The starting design was a 63-residue helical minibinder that lay with its second helix against inosine/xanthosine triphosphatase from the Microgenomates group. Every structure and outcome described here was computed, and none was measured.

Target sequence: MQIFVGSTNPVKINAVTQAVAETFPTAVITSLDVPSGIADQPRSDQETRRGAYNRAVAAMHDGFDQLKLKYPKTNKNAEVLAIGLEGGVFEMPDSELWSTVWACVVDAQGNTFESNGARFKVPDTIAKAIRAGGEMGPVVSKLMGGKDIRRGQGAIGVITNNFIDRTEEYSVIAKMALGLWYGQDWQKNASIS

Starting design: SDVPPEDRKYYRALKKEIKSYGNGFLIIDLDYIMMIKDKEERRRKMRELTEEFREWVKELEEQ

Structure prediction before any mutation:
Amino acid sequence: MQIFVGSTNPVKINAVTQAVAETFPTAVITSLDVPSGIADQPRSDQETRRGAYNRAVAAMHDGFDQLKLKYPKTNKNAEVLAIGLEGGVFEMPDSELWSTVWACVVDAQGNTFESNGARFKVPDTIAKAIRAGGEMGPVVSKLMGGKDIRRGQGAIGVITNNFIDRTEEYSVIAKMALGLWYGQDWQKNASIS
Amino acid sequence: SDVPPEDRKYYRALKKEIKSYGNGFLIIDLDYIMMIKDKEERRRKMRELTEEFREWVKELEEQ
């Protein structure tokens, strides 16, 4: 099994590795530097979702190109998946700013399997800076004296004093999207008699 | 999906036809092309993909 991850961020790669470790311990995970096709700080749920999809599609495209795989002339496929993970913010009705993560898995047939979660209310000091044009990572990094938190504990790790970190945040969401792919034939396994 | 309005009819028709032949990789390439913001480049890539698909179908029919 080959999984292309539409990011070079070690946190996202580790999250995918953790998500498949029990079921596919021998999966080959290849990271790819791909564009999201959207703004660097997605500011709506729909935009964040689109970024995850775009990363998955670009990862599949570039992964085939990088490994010099050829499109099959028939529907003969290796088990190849691509996954995109995108974090963003969105507005709730009460002028509350919230954070979310989207995952999108694309298979070799172009089917998509999506999940989202780890939604939380952004603390007011951070939300104010984001609404003024800032991005979650840099804003939180500045509050932490300039430490680069994007490739480590993440904003959620800082906000929760390491009660949960970005790897855990991404891993559950990635596992859900991969699980939807894995169990897609669940109705065929259901007993009717 | 965020398919530009001017390309939507062509995109839907092409995607449906590709799906009927079961070529998932061309579907991925088509959706990748829709991410191109420059209209002229996007349309050029769409024509190239259409030609690639047509040639692929011809090869299948010759088997």
């Amino acid at each position: 099994m080959q999984i292309f991850v539409g990011s070079t961020n070690p946190v996202k790669i580790n999250a995918v590795t953790q998500a498949v470790a029990e079921t596919f311990p021998t999966a080959v995970i290849t990271s790819l530097d791909v564009p999201s096709g959207i703004a660097d700080q997605p500011r709506s749920d729909q935009e964040t979702r689109r970024g995850a999809y775009n990363r998955a599609v670009a990862a599949m495209h570039d992964g085939f190109d990088q490994l010099k795989l050829k499109y099959p002339k028939t529907n003969k496929n290796a088990e190849v998946l691509a996954i995109g993970l995108e974090g963003g913010v969105f507005e709730m009705p009460d002028s509350e700013l919230w954070s979310t993560v989207w995952a999108c898995v694309v298979d070799a047939q172009g089917n998509t399997f999506e999940s989202n979660g780890a939604r939380f209310k952004v603390p007011d000091t951070i939300a104010k800076a984001i609404r003024a044009g800032g991005e979650m990572g840099p804003v939180v990094s500045k509050l932490m004296g300039g430490k680069d938190i994007r490739r480590g504990q993440g904003a959620i790790g800082v906000i929760t004093n390491n009660f949960i970190d970005r790897t855990e945040e991404y891993s559950v969401i990635a596992k859900m999207a991969l699980g939807l792919w894995y169990g897609q034939d669940w109705q065929k396994n259901a007993s009717i008699s | 999906s965020d398919v530009p309005p001017e390309d939507r009819k062509y995109y839907r028709a092409l995607k449906k036809e590709i799906k009927s032949y079961g070529n998932g990789f061309l579907i991925i390439d088509l959706d990748y092309i829709m991410m191109i913001k420059d209209k002229e480049e996007r349309r050029r890539k769409m024509r190239e993909l259409t030609e690639e698909f047509r040639e692929w179908v011809k090869e299948l029919e010759e088997q």

Along that helix, binder F25 sat among target F64, Y71, P72 and A108, I28 rested on target M60, and D29 hydrogen-bonded to target Y71. Binder D31 lay against target Y53 and V57, with a hydrogen bond to the tyrosine, while Y32 covered target A58 and H61 and M35 met target N54. Elsewhere, binder D2 touched target R50, and E59 in the third helix formed a salt bridge with target K73.

The first design carried F25->Y and was predicted to bind more tightly than the start. The phenylalanine had touched target F64, Y71, P72 and A108, whereas the tyrosine lay against F64 and K70. Its hydroxyl may suit the partly exposed edge of this target loop while the ring preserves aromatic packing. New contacts also appeared between binder S1 and target Y53, binder I28 and target F64, and binder W56 and target Y71. This design became the running best.

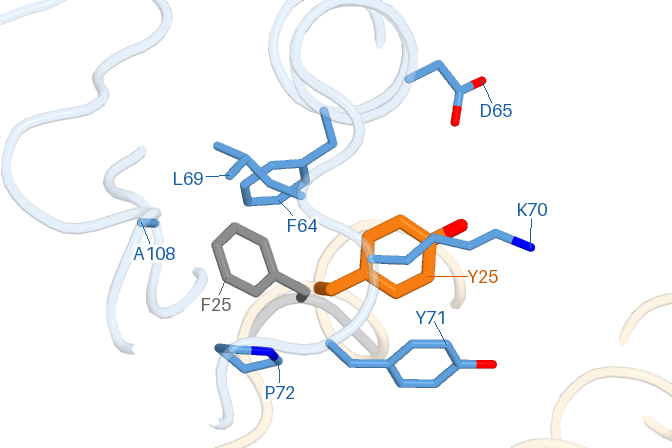
F25->Y, with the old side chain in gray, the new one in orange, and target residues including F64, K70, Y71 and P72 in blue. In every panel, a dashed line is a polar contact in that particular model; a bond that most other predictions lack is treated as absent in the text.

Combining D2->A with E52->H left predicted binding about the same. Near the binder's N-terminus, alanine gave up the aspartate's salt bridge and only grazed target R50. In the third helix, histidine lost the glutamate's hydrogen bond to target Y71 and found no lasting partner. These polar contacts may have been worth little because water competes for them. Neither substitution was kept.

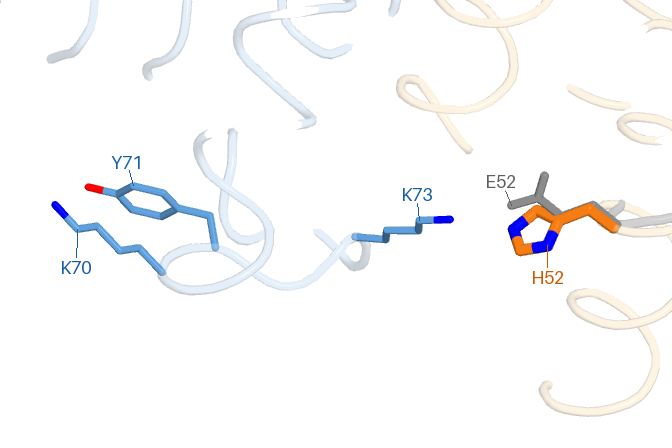
E52->H beside target K70, Y71 and K73.

With D31->M, the design was expected to be a stronger binder. The aspartate in the second helix had hydrogen-bonded to target Y53, and methionine instead lay across target Y53, V57 and G110. A long, flexible, uncharged side chain probably suited this largely nonpolar patch better than a carboxylate, which is costly to strip of water. Binder K19 also gained a hydrogen bond to target N111 and binder M35 reached target V57, while binder S1 left target Y53. The substitution was carried forward.

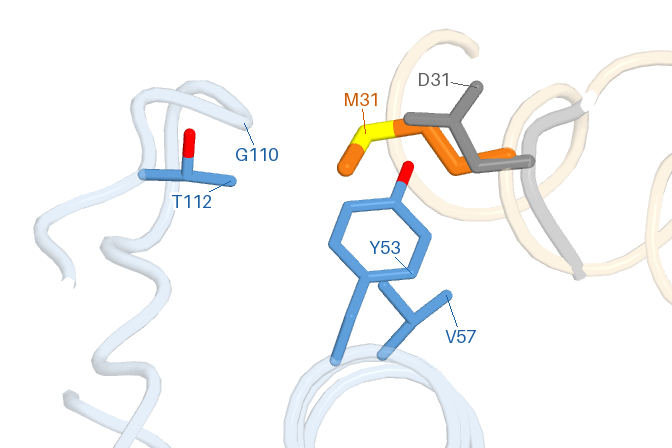
D31->M with target Y53, V57, G110 and T112.

The pair D29->N and M31->V was predicted to bind far more weakly than the running best. Binder D29 was by now hydrogen-bonded to target H61, and asparagine preserved that bond. Valine still touched target Y53 and V57 but fell short of G110, and binder D2 came away from target R50. Valine's shorter reach and poorer fit to a helix are plausible causes, although the two substitutions were not tested separately. Both were discarded.

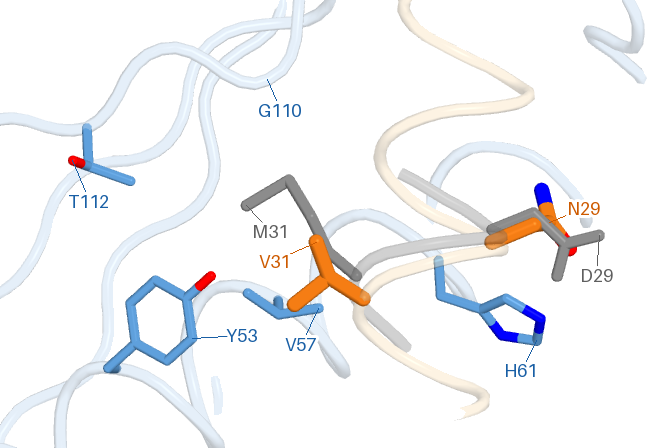
M31->V and D29->N with target Y53, V57, H61 and G110.

A design with P5->E and K19->Y, both in the first helix, was predicted to bind more tightly. Position 5 had no persistent contact with the target before or after. Tyrosine retained the lysine's hydrogen bond to target N111 and also packed against that residue. Binder K37 gained a hydrogen bond to the backbone of target G37, and binder D2 lost its contact with target R50. The tyrosine offers the more visible explanation, but its share of the gain was not isolated. Both substitutions entered the running best.

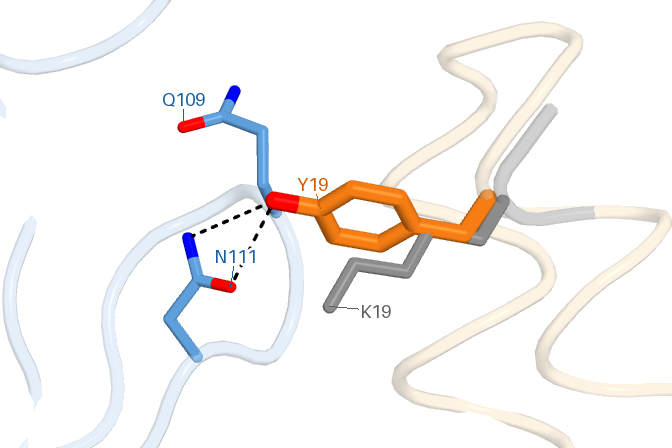
K19->Y beside target Q109 and N111.

Making D29->S and L60->E together gave what was expected to be a weaker binder. Serine lost the hydrogen bond to target H61 and scarcely reached it, while position 60, in the third helix, stayed clear of the target. Binder E52 gained a salt bridge with target K70, but binder Y19 no longer packed against target N111. This design alone could not show which substitution mattered, and it was set aside.

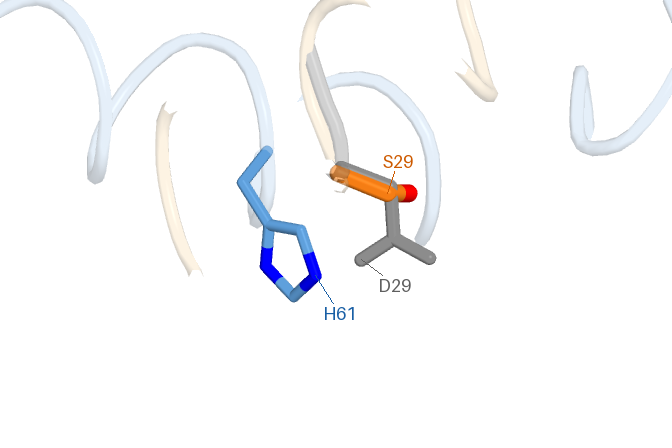
D29->S beside target H61.

On its own, L60->E made no appreciable difference to predicted binding. Neither leucine nor glutamate held a contact with the target, consistent with a position outside the interface that can accept a charge. The running best kept its leucine.

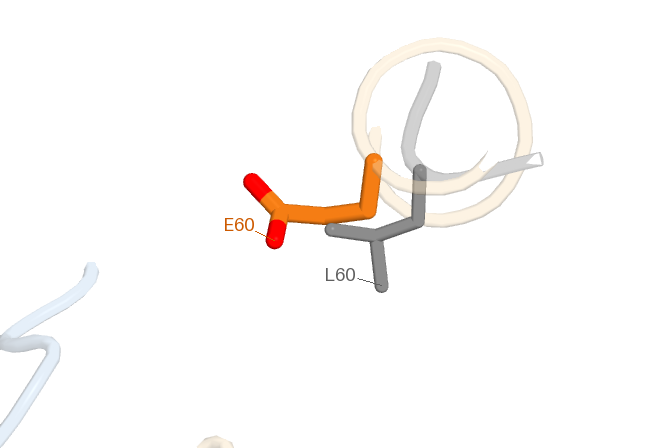
L60->E, with no target residue near enough to be drawn.

The single substitution D29->S was predicted to bind about as tightly as the running best. The hydrogen bond to target H61 again disappeared, as did the packing of binder E52 against target Y71, so both seemed dispensable here. D29->S and L60->E were thus tolerated separately but unfavorable together, for reasons the contacts did not make clear. Binder D29 stayed.

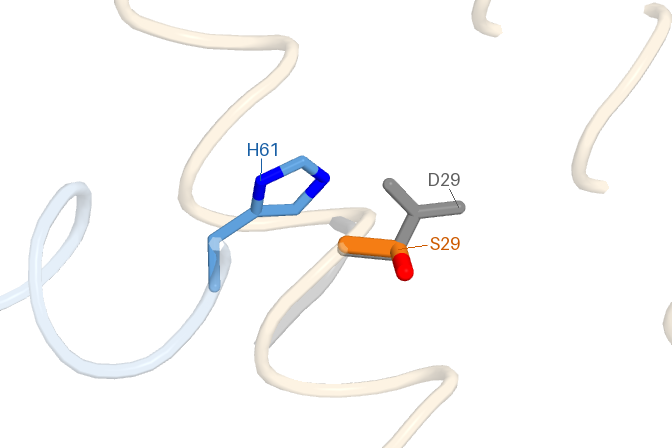
D29->S and the nearby target residue H61.

After E52->D, expected binding strength was essentially unchanged. The glutamate had hydrogen-bonded to target Y71 and rested against it, while aspartate, one methylene shorter, only brushed it. As the earlier histidine had suggested, this link from the third helix appeared to contribute little. The substitution was not adopted.

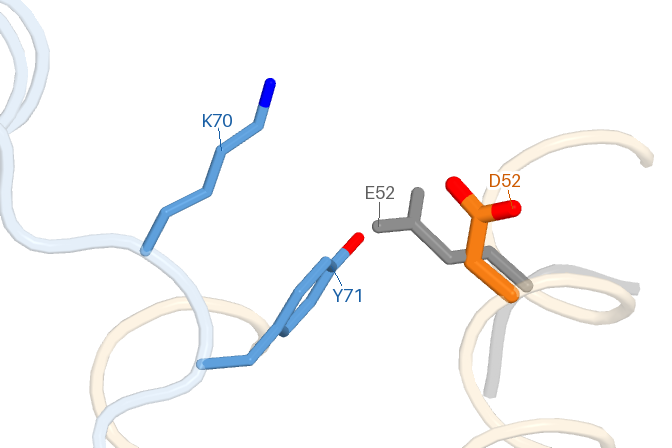
E52->D with target K70 and Y71.

The Y19->R design was expected to be a comparable binder. Arginine gave up the ring's packing against target N111, but kept a hydrogen bond to that residue and added one to the backbone of target Q109. The extra polar contact may have offset the lost packing, giving the first helix another way to hold this part of the target. Tyrosine remained in the running best.

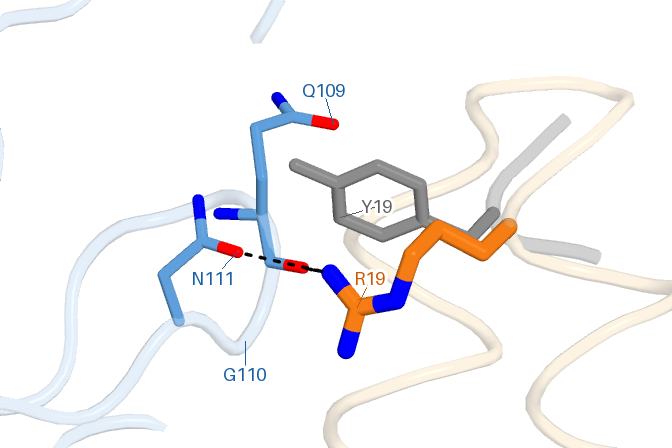
Y19->R with target Q109, G110 and N111.

Predicted binding held level with M35->Q. Methionine, toward the end of the second helix, had touched target N54 and V57, while glutamine touched only N54. Binder E52 also stopped packing against target Y71. A polar side chain of similar length was probably acceptable beside the target's asparagine, especially with binder M31 still covering target V57. The design was not taken further.

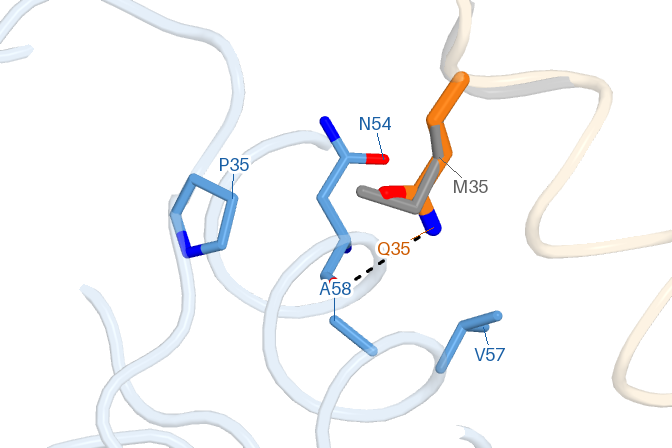
M35->Q among target P35, N54, V57 and A58.

With G24->T, the design was predicted to bind much more weakly. The glycine, early in the second helix, had made only glancing contact with target F64, A108 and Q109. Threonine pressed against target A108 and Q109, but binder Y19 lost both its hydrogen bond and its packing with target N111, and binder Y25 left target K70. A side chain here probably wedged the binder away from a surface that glycine let it approach closely. Glycine was retained.

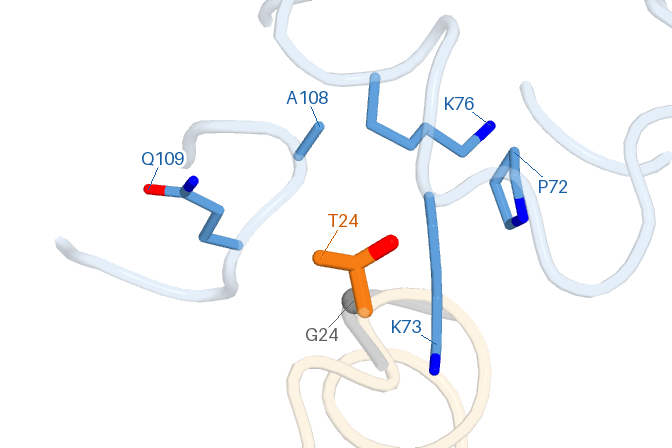
G24->T with target P72, K73, A108 and Q109.

Introducing I27->Y produced a design expected to be a weaker binder. Isoleucine in the second helix had only skimmed target Q109 and G110, whereas tyrosine settled onto G110. Binder I28 also reached target G110 and binder N23 met target Y71, but binder M31 lost target G110 and binder Y19 stopped packing against target N111. The large ring seemed to displace more useful contacts than it created, and it was not kept.

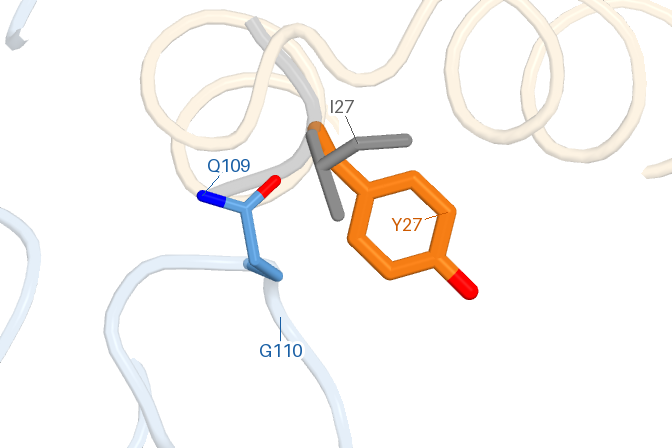
I27->Y beside target Q109 and G110.

Together, R8->L and D29->S were predicted to leave binding much as it was. Position 8, in the first helix, had no stable contact with the target as either residue. Serine once more gave up the hydrogen bond to target H61, and binder N23 picked up a contact with target Y71. This added to the evidence that the bond from position 29 was optional. The running best did not change.

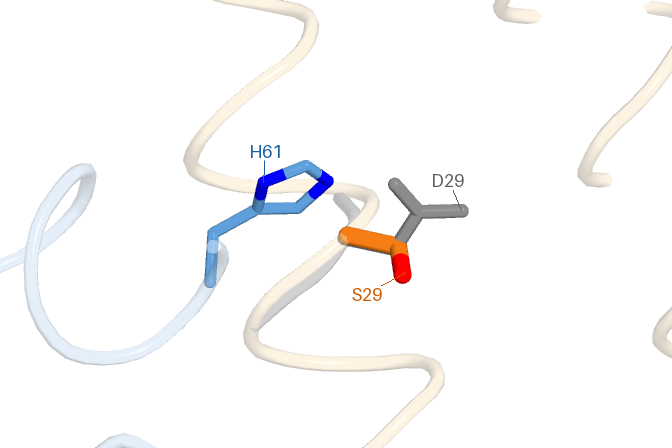
D29->S shown with target H61.

The design carrying Y32->R was predicted to bind more weakly. Tyrosine had spanned target A58 and H61 from the second helix. Arginine stayed against H61 and added a hydrogen bond to it, but left A58, and binder K37 lost its bond to the backbone of target G37. A flat aromatic ring probably covered this face of the target helix better than a flexible charged chain could. Tyrosine was kept.

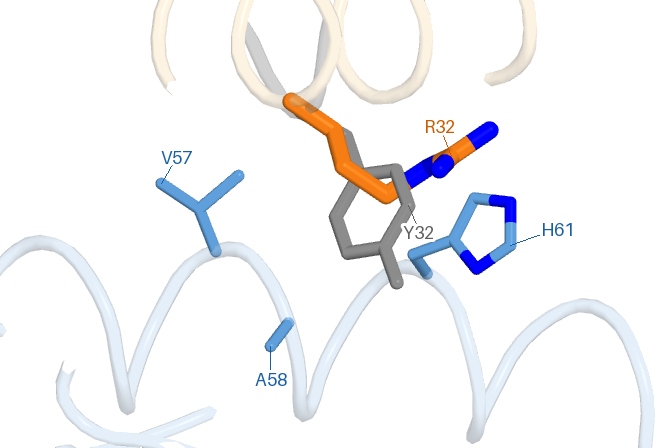
Y32->R with target V57, A58 and H61.

Pairing G24->M with E52->N gave what was expected to be a far weaker binder. Where glycine had hardly met the target, methionine lay against target F64, P72 and A108, and binder Y19 again lost its hold on target N111. Asparagine at binder position 52 dropped the contacts with target Y71. Because other substitutions at 52 had been tolerated and threonine at 24 had not, crowding at 24 was the likelier cause, though methionine was never tried alone. Neither substitution was carried forward.

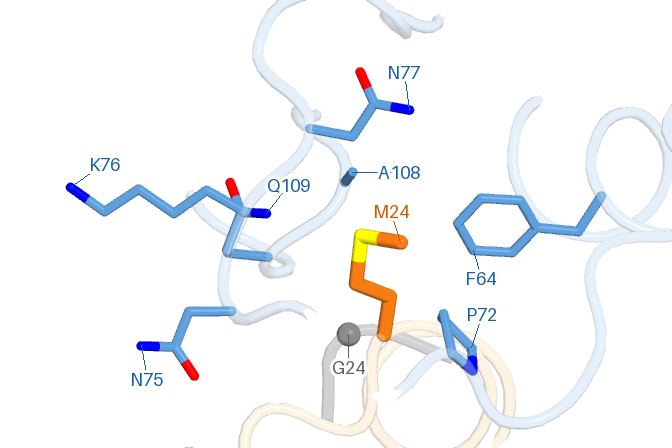
G24->M among target F64, P72, A108 and Q109.

For M31->F, the prediction was much weaker binding. Phenylalanine kept the contacts with target V57 and G110 but lost Y53. Binder Y19 also shifted, trading its hydrogen bond and packing with target N111 for a hydrogen bond to the backbone of target G110. Being hydrophobic was apparently not enough, and the rigid ring probably could not follow the surface as methionine did. Methionine stayed.

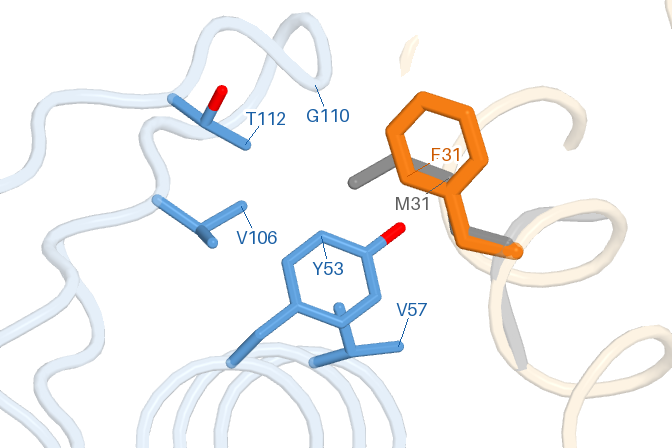
M31->F with target Y53, V57, V106, G110 and T112.

The best design overall combined F25->Y, D31->M, P5->E and K19->Y. It was predicted to bind far more tightly than the starting design, and its interface was modelled with confidence.

Final design: SDVPEEDRKYYRALKKEIYSYGNGYLIIDLMYIMMIKDKEERRRKMRELTEEFREWVKELEEQ

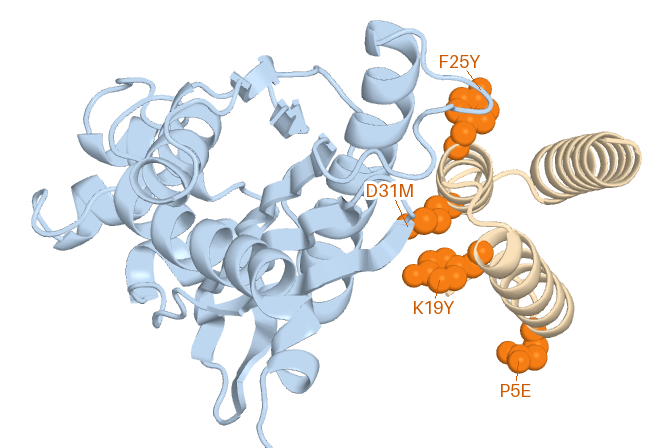
The whole final complex, with the target in pale blue, the binder in pale orange and the side chains that differ from the start as orange spheres.

The predictions favored a binder whose second helix laid nonpolar and aromatic side chains along the target helix from Y53 to F64. At binder position 31 they preferred methionine, long and flexible enough to bridge target Y53, V57 and G110. They favored tyrosine at binder position 25, against target F64 and the following loop, and at position 32, over target A58 and H61. Binder I28 on target M60, H61 and F64, and binder L26 and W56 on target Y71, filled out this surface but were never varied. From the first helix, position 19 was served about equally by tyrosine or arginine, each hydrogen-bonded to target N111.

Binder positions 29, 35 and 52 were more forgiving, although individually tolerated substitutions did not always combine safely, as D29->S with L60->E showed. The predictions argued against replacing glycine at binder position 24, and against tyrosine at 27, arginine at 32, and aspartate, phenylalanine or possibly valine at 31. Added bulk was disfavored where it made a local contact but disturbed the fit elsewhere, particularly around target G110 and N111.